# Mutational trials of a minibinder against a coil containing protein

The target was a coil containing protein from unclassified Caudoviricetes.

Target sequence: MDSQTLELAEAIQEWHKNKVDQLELVNEHSEAGIKLGDVEIEAGTDLHKGFKLGVFIALEQFKELPFSLERNESETQPTTK

Starting binder sequence: QSFSSEAIKALEELIEKAKKVNPGMAGGLNVLKDDFIEAVKIFKKYSKTPEVEKLEKLFTKHMVKITENITKIIKNQ

Folding the sequences together gives this model.
Amino acid sequence: MDSQTLELAEAIQEWHKNKVDQLELVNEHSEAGIKLGDVEIEAGTDLHKGFKLGVFIALEQFKELPFSLERNESETQPTTK
Amino acid sequence: QSFSSEAIKALEELIEKAKKVNPGMAGGLNVLKDDFIEAVKIFKKYSKTPEVEKLEKLFTKHMVKITENITKIIKNQ
């Protein structure tokens, strides 16, 4: 694996970690109203309930990245995380 | 024409279906779309060598699979 491909894999791995962390924070603090830049979603509304469910579903599917465990030919190494 | 545009199109179709279920759900799923668009920008920073294209294809396949799984979950709502 060349150094460019390794850098890309690491950048995507870092991106993935950061985005999962952000989704987890949203999910953890979602009982209050939610702010998305200009948009505010008031707690206790069907809109808010739907938003929380959408984030939860996204997080559950997004937790795994197909090559975060296999990027350096060590496809057998990262199995015990 | 990139394979990354295929995954974004699939996400857009998913979000439209989610709007019919609950507009808030579409909003939550749109976070995933924004995250994926950012990942596409990361891939664009690197030369399209065979190794880079292999990683991008794996990433794209994964994102399409995620979209398909979410679509099934929403249909069961």

All structures and binding outcomes described here were predicted by computation, and none was measured experimentally.

## Trial 1: p.Glu38Lys

The p.Glu38Lys variant was inferior by the score to the starting design, which remained the reference, the running best on which each trial was built. Glu38, in binder helix 2, had rested against target Trp15 and formed a salt bridge with target Lys19. Lysine lost the bridge and only grazed the tryptophan, suggesting that a positive charge was poorly suited to this site.

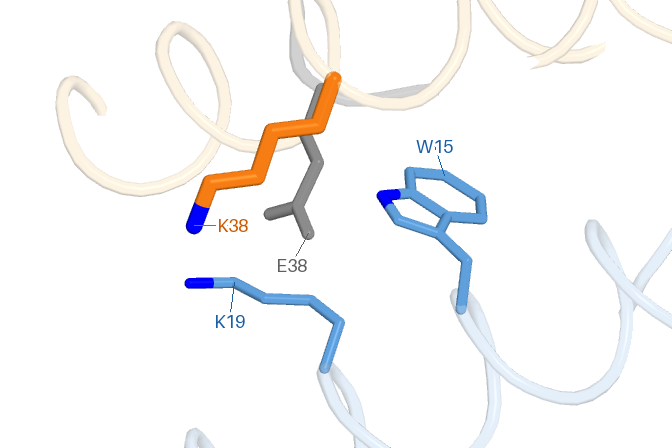
Binder mutation p.Glu38Lys, with the old side chain in gray, the new one in orange and target Trp15 and Lys19 in blue. Throughout, dashed lines are the polar contacts of just the one model drawn; a bond that most other predictions lack is treated as absent in the text.

## Trial 2: p.Asp35Asn

With p.Asp35Asn the score was essentially unchanged, and the reference was kept. Asp35, in binder helix 2, had lain against target Lys19 and made a backbone hydrogen bond to target Trp15. The similarly sized but neutral asparagine packed against both, while binder Glu38 gained a hydrogen bond to that tryptophan. The negative charge at position 35 thus appeared dispensable.

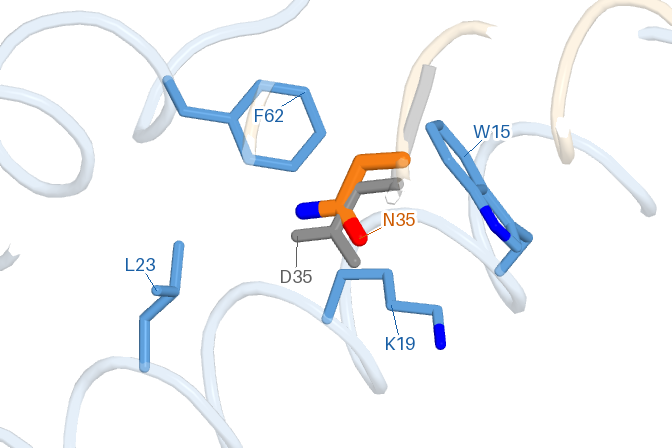
Binder mutation p.Asp35Asn with target Trp15, Lys19, Leu23 and Phe62.

## Trial 3: p.Pro23Glu/p.Asp35Glu

The pair p.Pro23Glu/p.Asp35Glu scored about level with the reference and was not retained. In binder helix 2, Glu23 settled against target Leu47, which proline had only brushed, and Glu35 formed a salt bridge with target Lys19. Target Asp46 gained a salt bridge with binder Lys17 but lost its hydrogen bond from binder Asn22, and some helix 3 packing disappeared. These gains and losses may have cancelled.

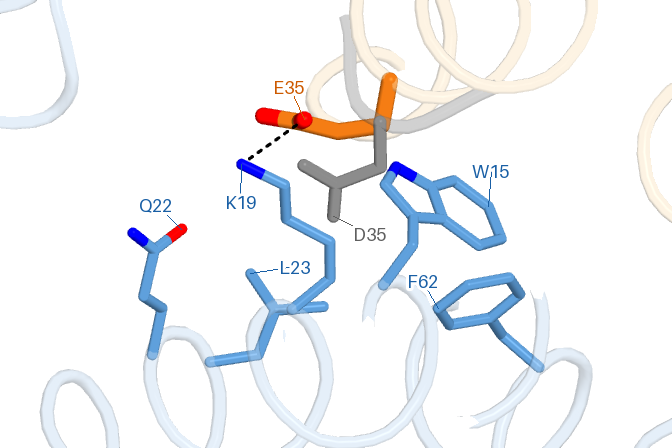
Binder mutation p.Asp35Glu with target Trp15, Lys19, Gln22, Leu23 and Phe62.

## Trial 4: p.His62Ser

Introducing p.His62Ser made no appreciable difference to the score, so histidine stayed. His62, in binder helix 3, had hydrogen-bonded to the backbone of target Glu64 and leaned on target Pro66. Serine kept only the proline contact, while binder Met63 picked up target Leu65. The hydrogen bond seemed either to matter little or to be readily offset.

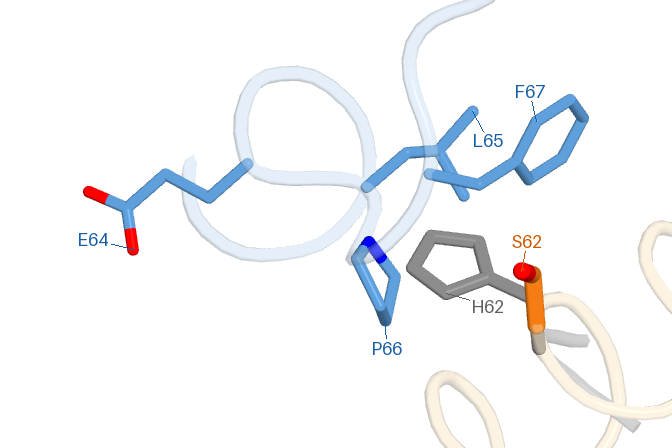
Binder mutation p.His62Ser beside target Glu64, Leu65, Pro66 and Phe67.

## Trial 5: p.Leu32Asp

By the score, p.Leu32Asp was far inferior to the reference and was discarded. Leu32, in binder helix 2, had nestled against target Ala58 and Phe62. The variant could not be placed reliably on the target, so its contacts were unknown. A likely cause was the cost of stripping water from a carboxylate against a nonpolar surface.

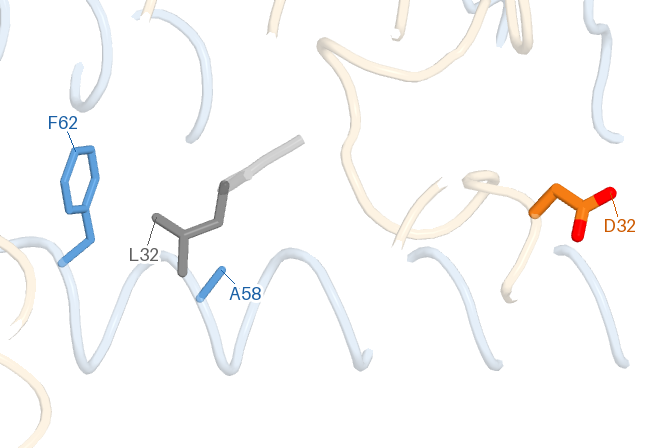
Binder mutation p.Leu32Asp, laid onto the earlier design's pose, with target Ala58 and Phe62.

## Trial 6: p.Asp35Phe

The p.Asp35Phe variant was superior by the score and became the reference. Whereas binder Asp35 had engaged only target Trp15 and Lys19, phenylalanine packed against both and extended to target Leu23 and Phe62. The ring probably filled a largely hydrophobic recess that aspartate, asparagine and glutamate had left open. Among other shifts, binder Glu38 gained a hydrogen bond to target Trp15, and binder Asn22 lost its bond to target Asp46.

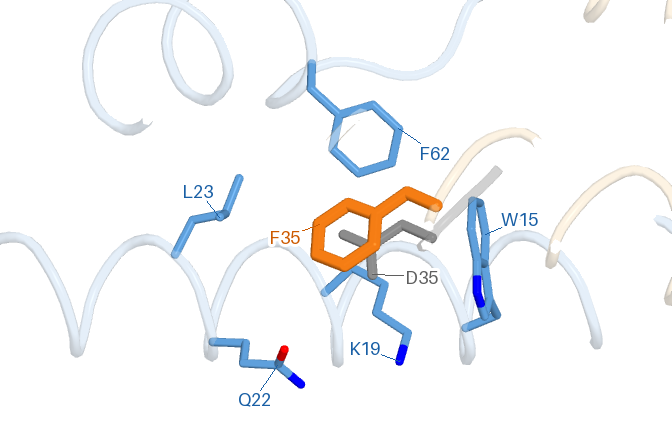
Binder mutation p.Asp35Phe with target Trp15, Lys19, Gln22, Leu23 and Phe62.

## Trial 7: p.Gly27Gln/p.Leu29Phe

Together, p.Gly27Gln/p.Leu29Phe scored on a par with the reference, and neither mutation was carried forward. In binder helix 2, Gln27 lay against target Phe51, which glycine had scarcely reached, and Phe29 added target Ile57 to the existing contact with target Gly54. However, binder Gly24 lost its backbone hydrogen bond with target Phe51, and binder Leu32 parted from target Ala58. The added bulk apparently traded some contacts for others.

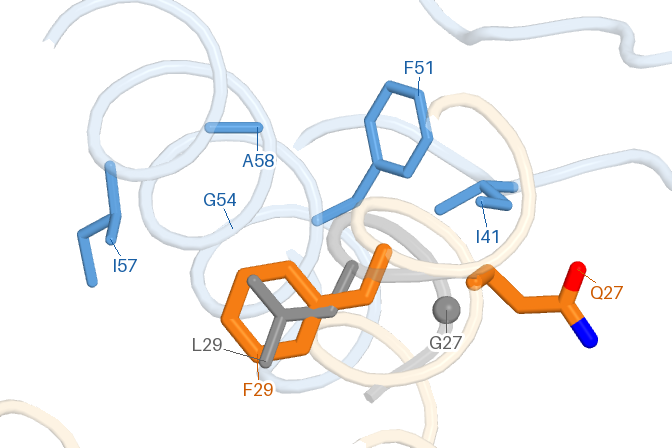
Binder mutations p.Gly27Gln/p.Leu29Phe with target Ile41, Phe51, Gly54, Ile57 and Ala58.

## Trial 8: p.Phe35Lys

The mutation p.Phe35Lys proved inferior by the score, and phenylalanine was kept. Binder Lys35 made a hydrogen bond to target Gln22 and a backbone one to target Trp15, but gave up the ring's packing against target Trp15, Leu23 and Phe62. It also brought a positive charge close to target Lys19. Lost hydrophobic contact and repulsion plausibly outweighed the new polar interactions.

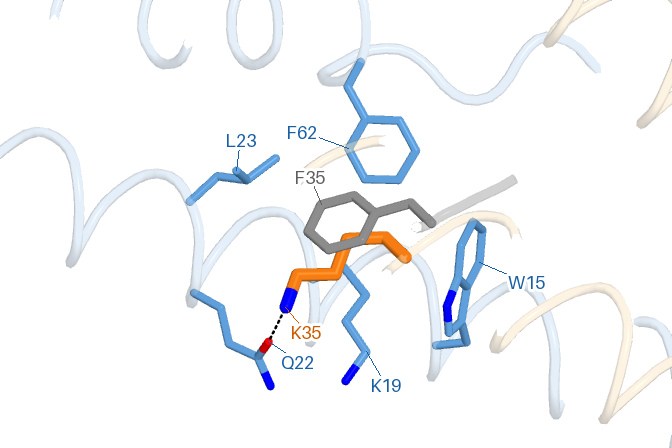
Binder mutation p.Phe35Lys with target Trp15, Lys19, Gln22, Leu23 and Phe62.

## Trial 9: p.Ile66Ser

A design carrying p.Ile66Ser was inferior to the reference by the score and was set aside. Ile66, in binder helix 3, had spanned target Gln61 and Phe62, whereas serine reached only the glutamine. The small polar side chain presumably left uncovered a part of the aromatic ring that isoleucine had shielded from water.

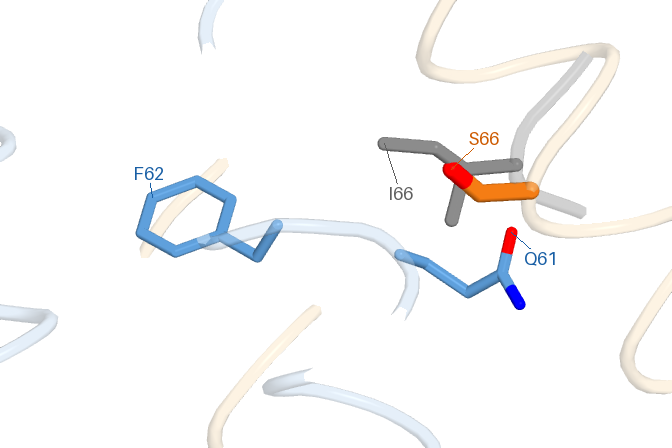
Binder mutation p.Ile66Ser beside target Gln61 and Phe62.

## Trial 10: p.Phe36Gln

By the score, p.Phe36Gln was superior, and it joined Phe35 in the reference. Phe36, in binder helix 2, had touched target Phe62, yet glutamine made no persistent target contact. Elsewhere, binder Asn22 regained its hydrogen bond to target Asp46, and binder Met25 and Leu29 packed against target Gly50 and Ile57, respectively, although binder Val31 and Phe59 lost contacts. Removing a ring next to binder Phe35 may have eased crowding, but the contacts did not establish the cause.

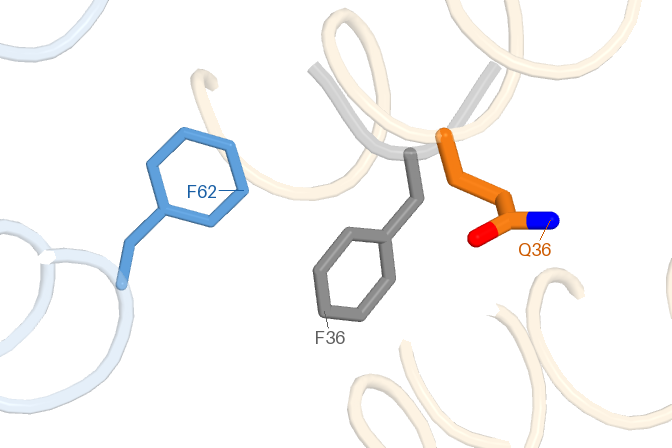
Binder mutation p.Phe36Gln with target Phe62.

## Trial 11: p.Ser47Lys

The score hardly moved with p.Ser47Lys, and the reference stood. Ser47, in the binder loop between helices 2 and 3, had held target Gln4 through both backbone and side-chain hydrogen bonds. Lysine preserved only the backbone bond, which implied that the serine hydroxyl added little.

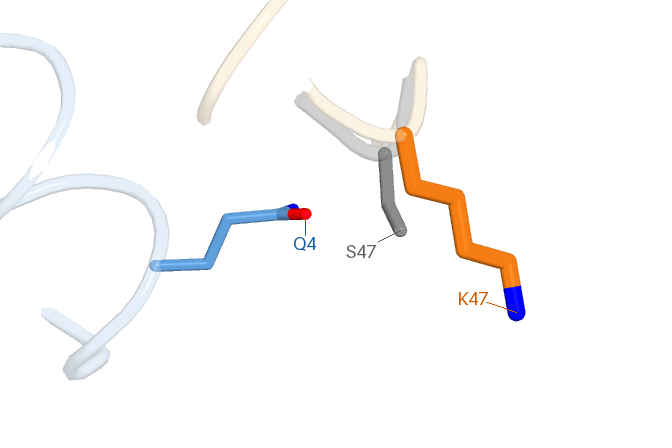
Binder mutation p.Ser47Lys beside target Gln4.

## Trial 12: p.Leu32Lys

The p.Leu32Lys variant was far inferior by the score, so leucine remained. Binder Leu32 had still been seated against target Ala58 and Phe62, and with lysine no dependable arrangement of the complex emerged. Because aspartate had behaved similarly, this nonpolar patch appeared intolerant of either charge.

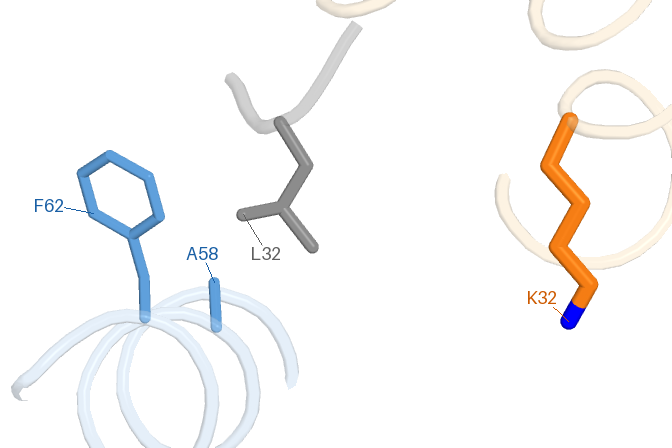
Binder mutation p.Leu32Lys, laid onto the earlier design's pose, with target Ala58 and Phe62.

## Trial 13: p.Gly24Tyr/p.Leu55Met

Combining p.Gly24Tyr/p.Leu55Met gave a design that was inferior by the score and was dropped. In binder helix 2, Gly24 had skimmed target Leu47, Gly50 and Phe51. Tyrosine pressed against target Asp46, Leu47 and Gly50, while binder Asn22 lost its hydrogen bond and binder Met25 some packing. In binder helix 3, Met55 kept leucine's contacts with target Leu8, Ala9 and Phe67 but not Thr5. Tyrosine may have obstructed a close backbone approach, though the two mutations' effects could not be separated.

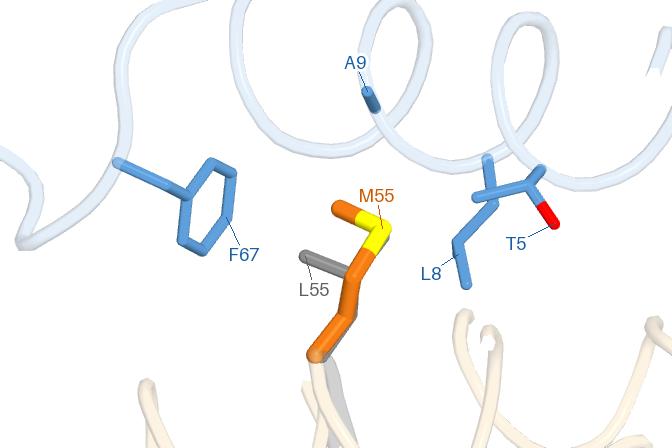
Binder mutation p.Leu55Met with target Thr5, Leu8, Ala9 and Phe67.

## Trial 14: p.Ala39Tyr/p.Leu58Pro

The pair p.Ala39Tyr/p.Leu58Pro was inferior by the score, leaving the reference unchanged. Tyr39, in binder helix 2, met target Trp15 as alanine had. Pro58, in binder helix 3, grazed target Pro66 as leucine had, and also Phe67. Binder Phe59 gained packing, but binder Leu32 lost target Phe62. Proline, lacking a backbone amide hydrogen, may have disturbed its helix, or tyrosine may have been too bulky.

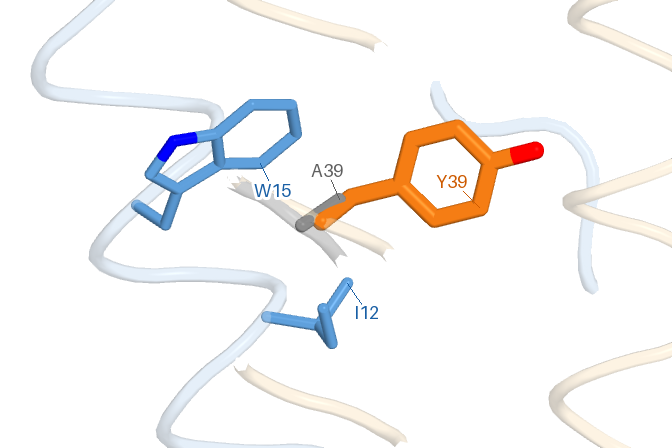
Binder mutation p.Ala39Tyr beside target Ile12 and Trp15.

## Trial 15: p.Glu38Phe

By the score, p.Glu38Phe was far inferior, and glutamate was retained. Binder Phe38 packed against target Ile12 and Trp15 but could supply neither the hydrogen bond to that tryptophan nor the salt bridge with target Lys19. Binder Ala39 and Ile42 also lost target Trp15, and binder Leu32 lost target Phe62. A new bridge from binder Asp34 to target Lys19 did not make up the difference. Together with p.Glu38Lys, this suggested a specific need for glutamate's polar interactions.

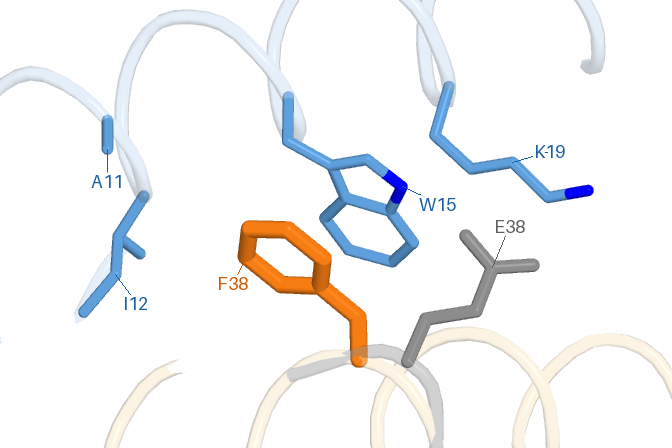
Binder mutation p.Glu38Phe with target Ala11, Ile12, Trp15 and Lys19.

## Trial 16: p.Gly27Leu/p.Ala39Ile

The pair p.Gly27Leu/p.Ala39Ile was superior by the score, and both helix 2 mutations entered the reference. Binder Gly27 had only brushed target Phe51, whereas leucine reached target Ile41. Binder Ile39 kept alanine's contact with target Trp15 and added target Ile12, which also gained binder Leu55 and Phe59 as partners while losing binder Ile42. Broader aliphatic packing was a plausible explanation, but neither mutation was tested alone.

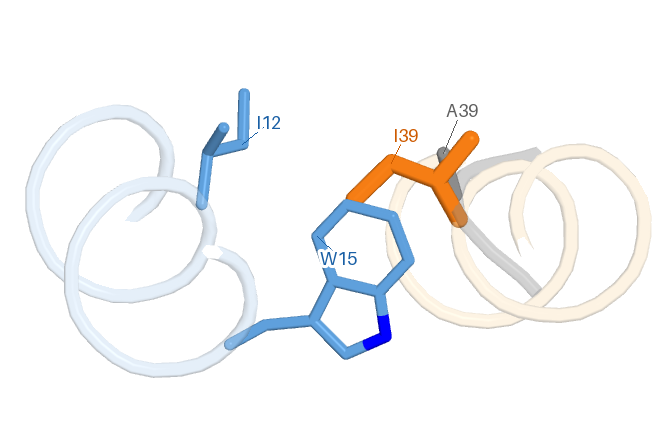
Binder mutation p.Ala39Ile beside target Ile12 and Trp15.

## Trial 17: p.Phe35Trp

With p.Phe35Trp the design was inferior by the score, and the reference was kept. Binder Trp35 touched the same target residues as phenylalanine, namely Trp15, Lys19, Leu23 and Phe62, so its own contacts did not explain the result. The larger indole may have displaced its neighbors: binder Leu29 lost target Ala58, and binder Phe59 exchanged target Trp15 for target Phe62 and Pro66.

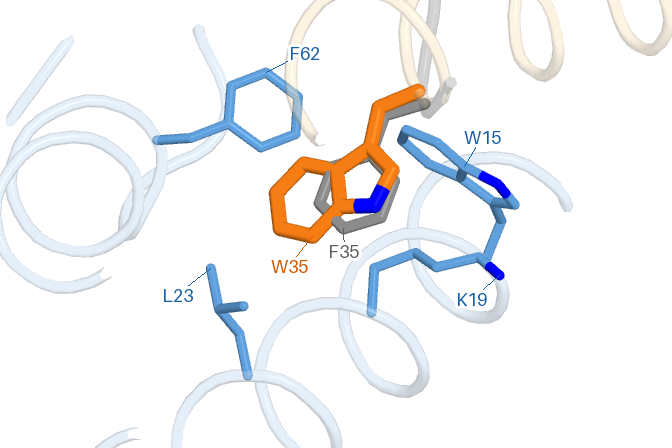
Binder mutation p.Phe35Trp with target Trp15, Lys19, Leu23 and Phe62.

## Final design: p.Gly27Leu/p.Asp35Phe/p.Phe36Gln/p.Ala39Ile

The best design overall came from trial 16. It was far superior to the starting design by the score, and its interface was predicted with confidence.

Final binder sequence: QSFSSEAIKALEELIEKAKKVNPGMALGLNVLKDFQIEIVKIFKKYSKTPEVEKLEKLFTKHMVKITENITKIIKNQ

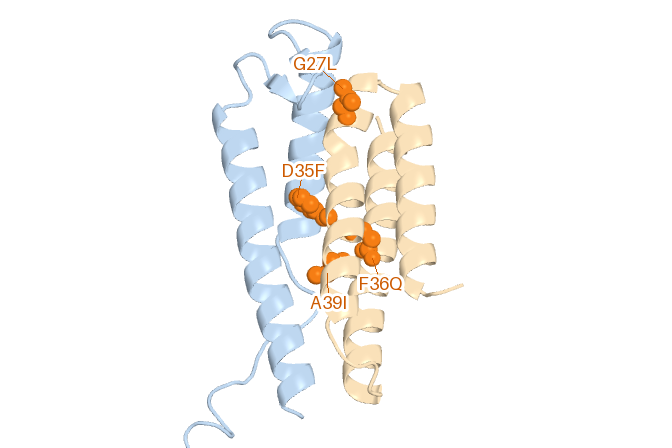
The whole final complex, with the target in pale blue, the binder in pale orange and side chains differing from the start as orange spheres.

## What the predictions favored

The predictions favored a hydrophobic face on binder helices 2 and 3, covering target Ile12, Trp15, Leu23, Ala58 and Phe62. The best-supported binder positions were 32 and 66, suited to aliphatic leucine and isoleucine; 35, where phenylalanine outperformed charged residues and the larger tryptophan; and 38, where glutamate engaged both target Trp15 and Lys19. Glutamine was preferred to a second aromatic ring at binder position 36, and binder Leu27 and Ile39 were favored as a pair. Side-chain hydrogen bonds from binder positions 47 and 62 appeared optional.

Predicted binding suffered most from either charge at binder position 32 or phenylalanine at 38. It also declined with lysine at 35 or 38, both near target Lys19, and with serine at 66. The binder combinations Tyr24 with Met55 and Tyr39 with Pro58 were likewise disfavored, although no single member could be blamed.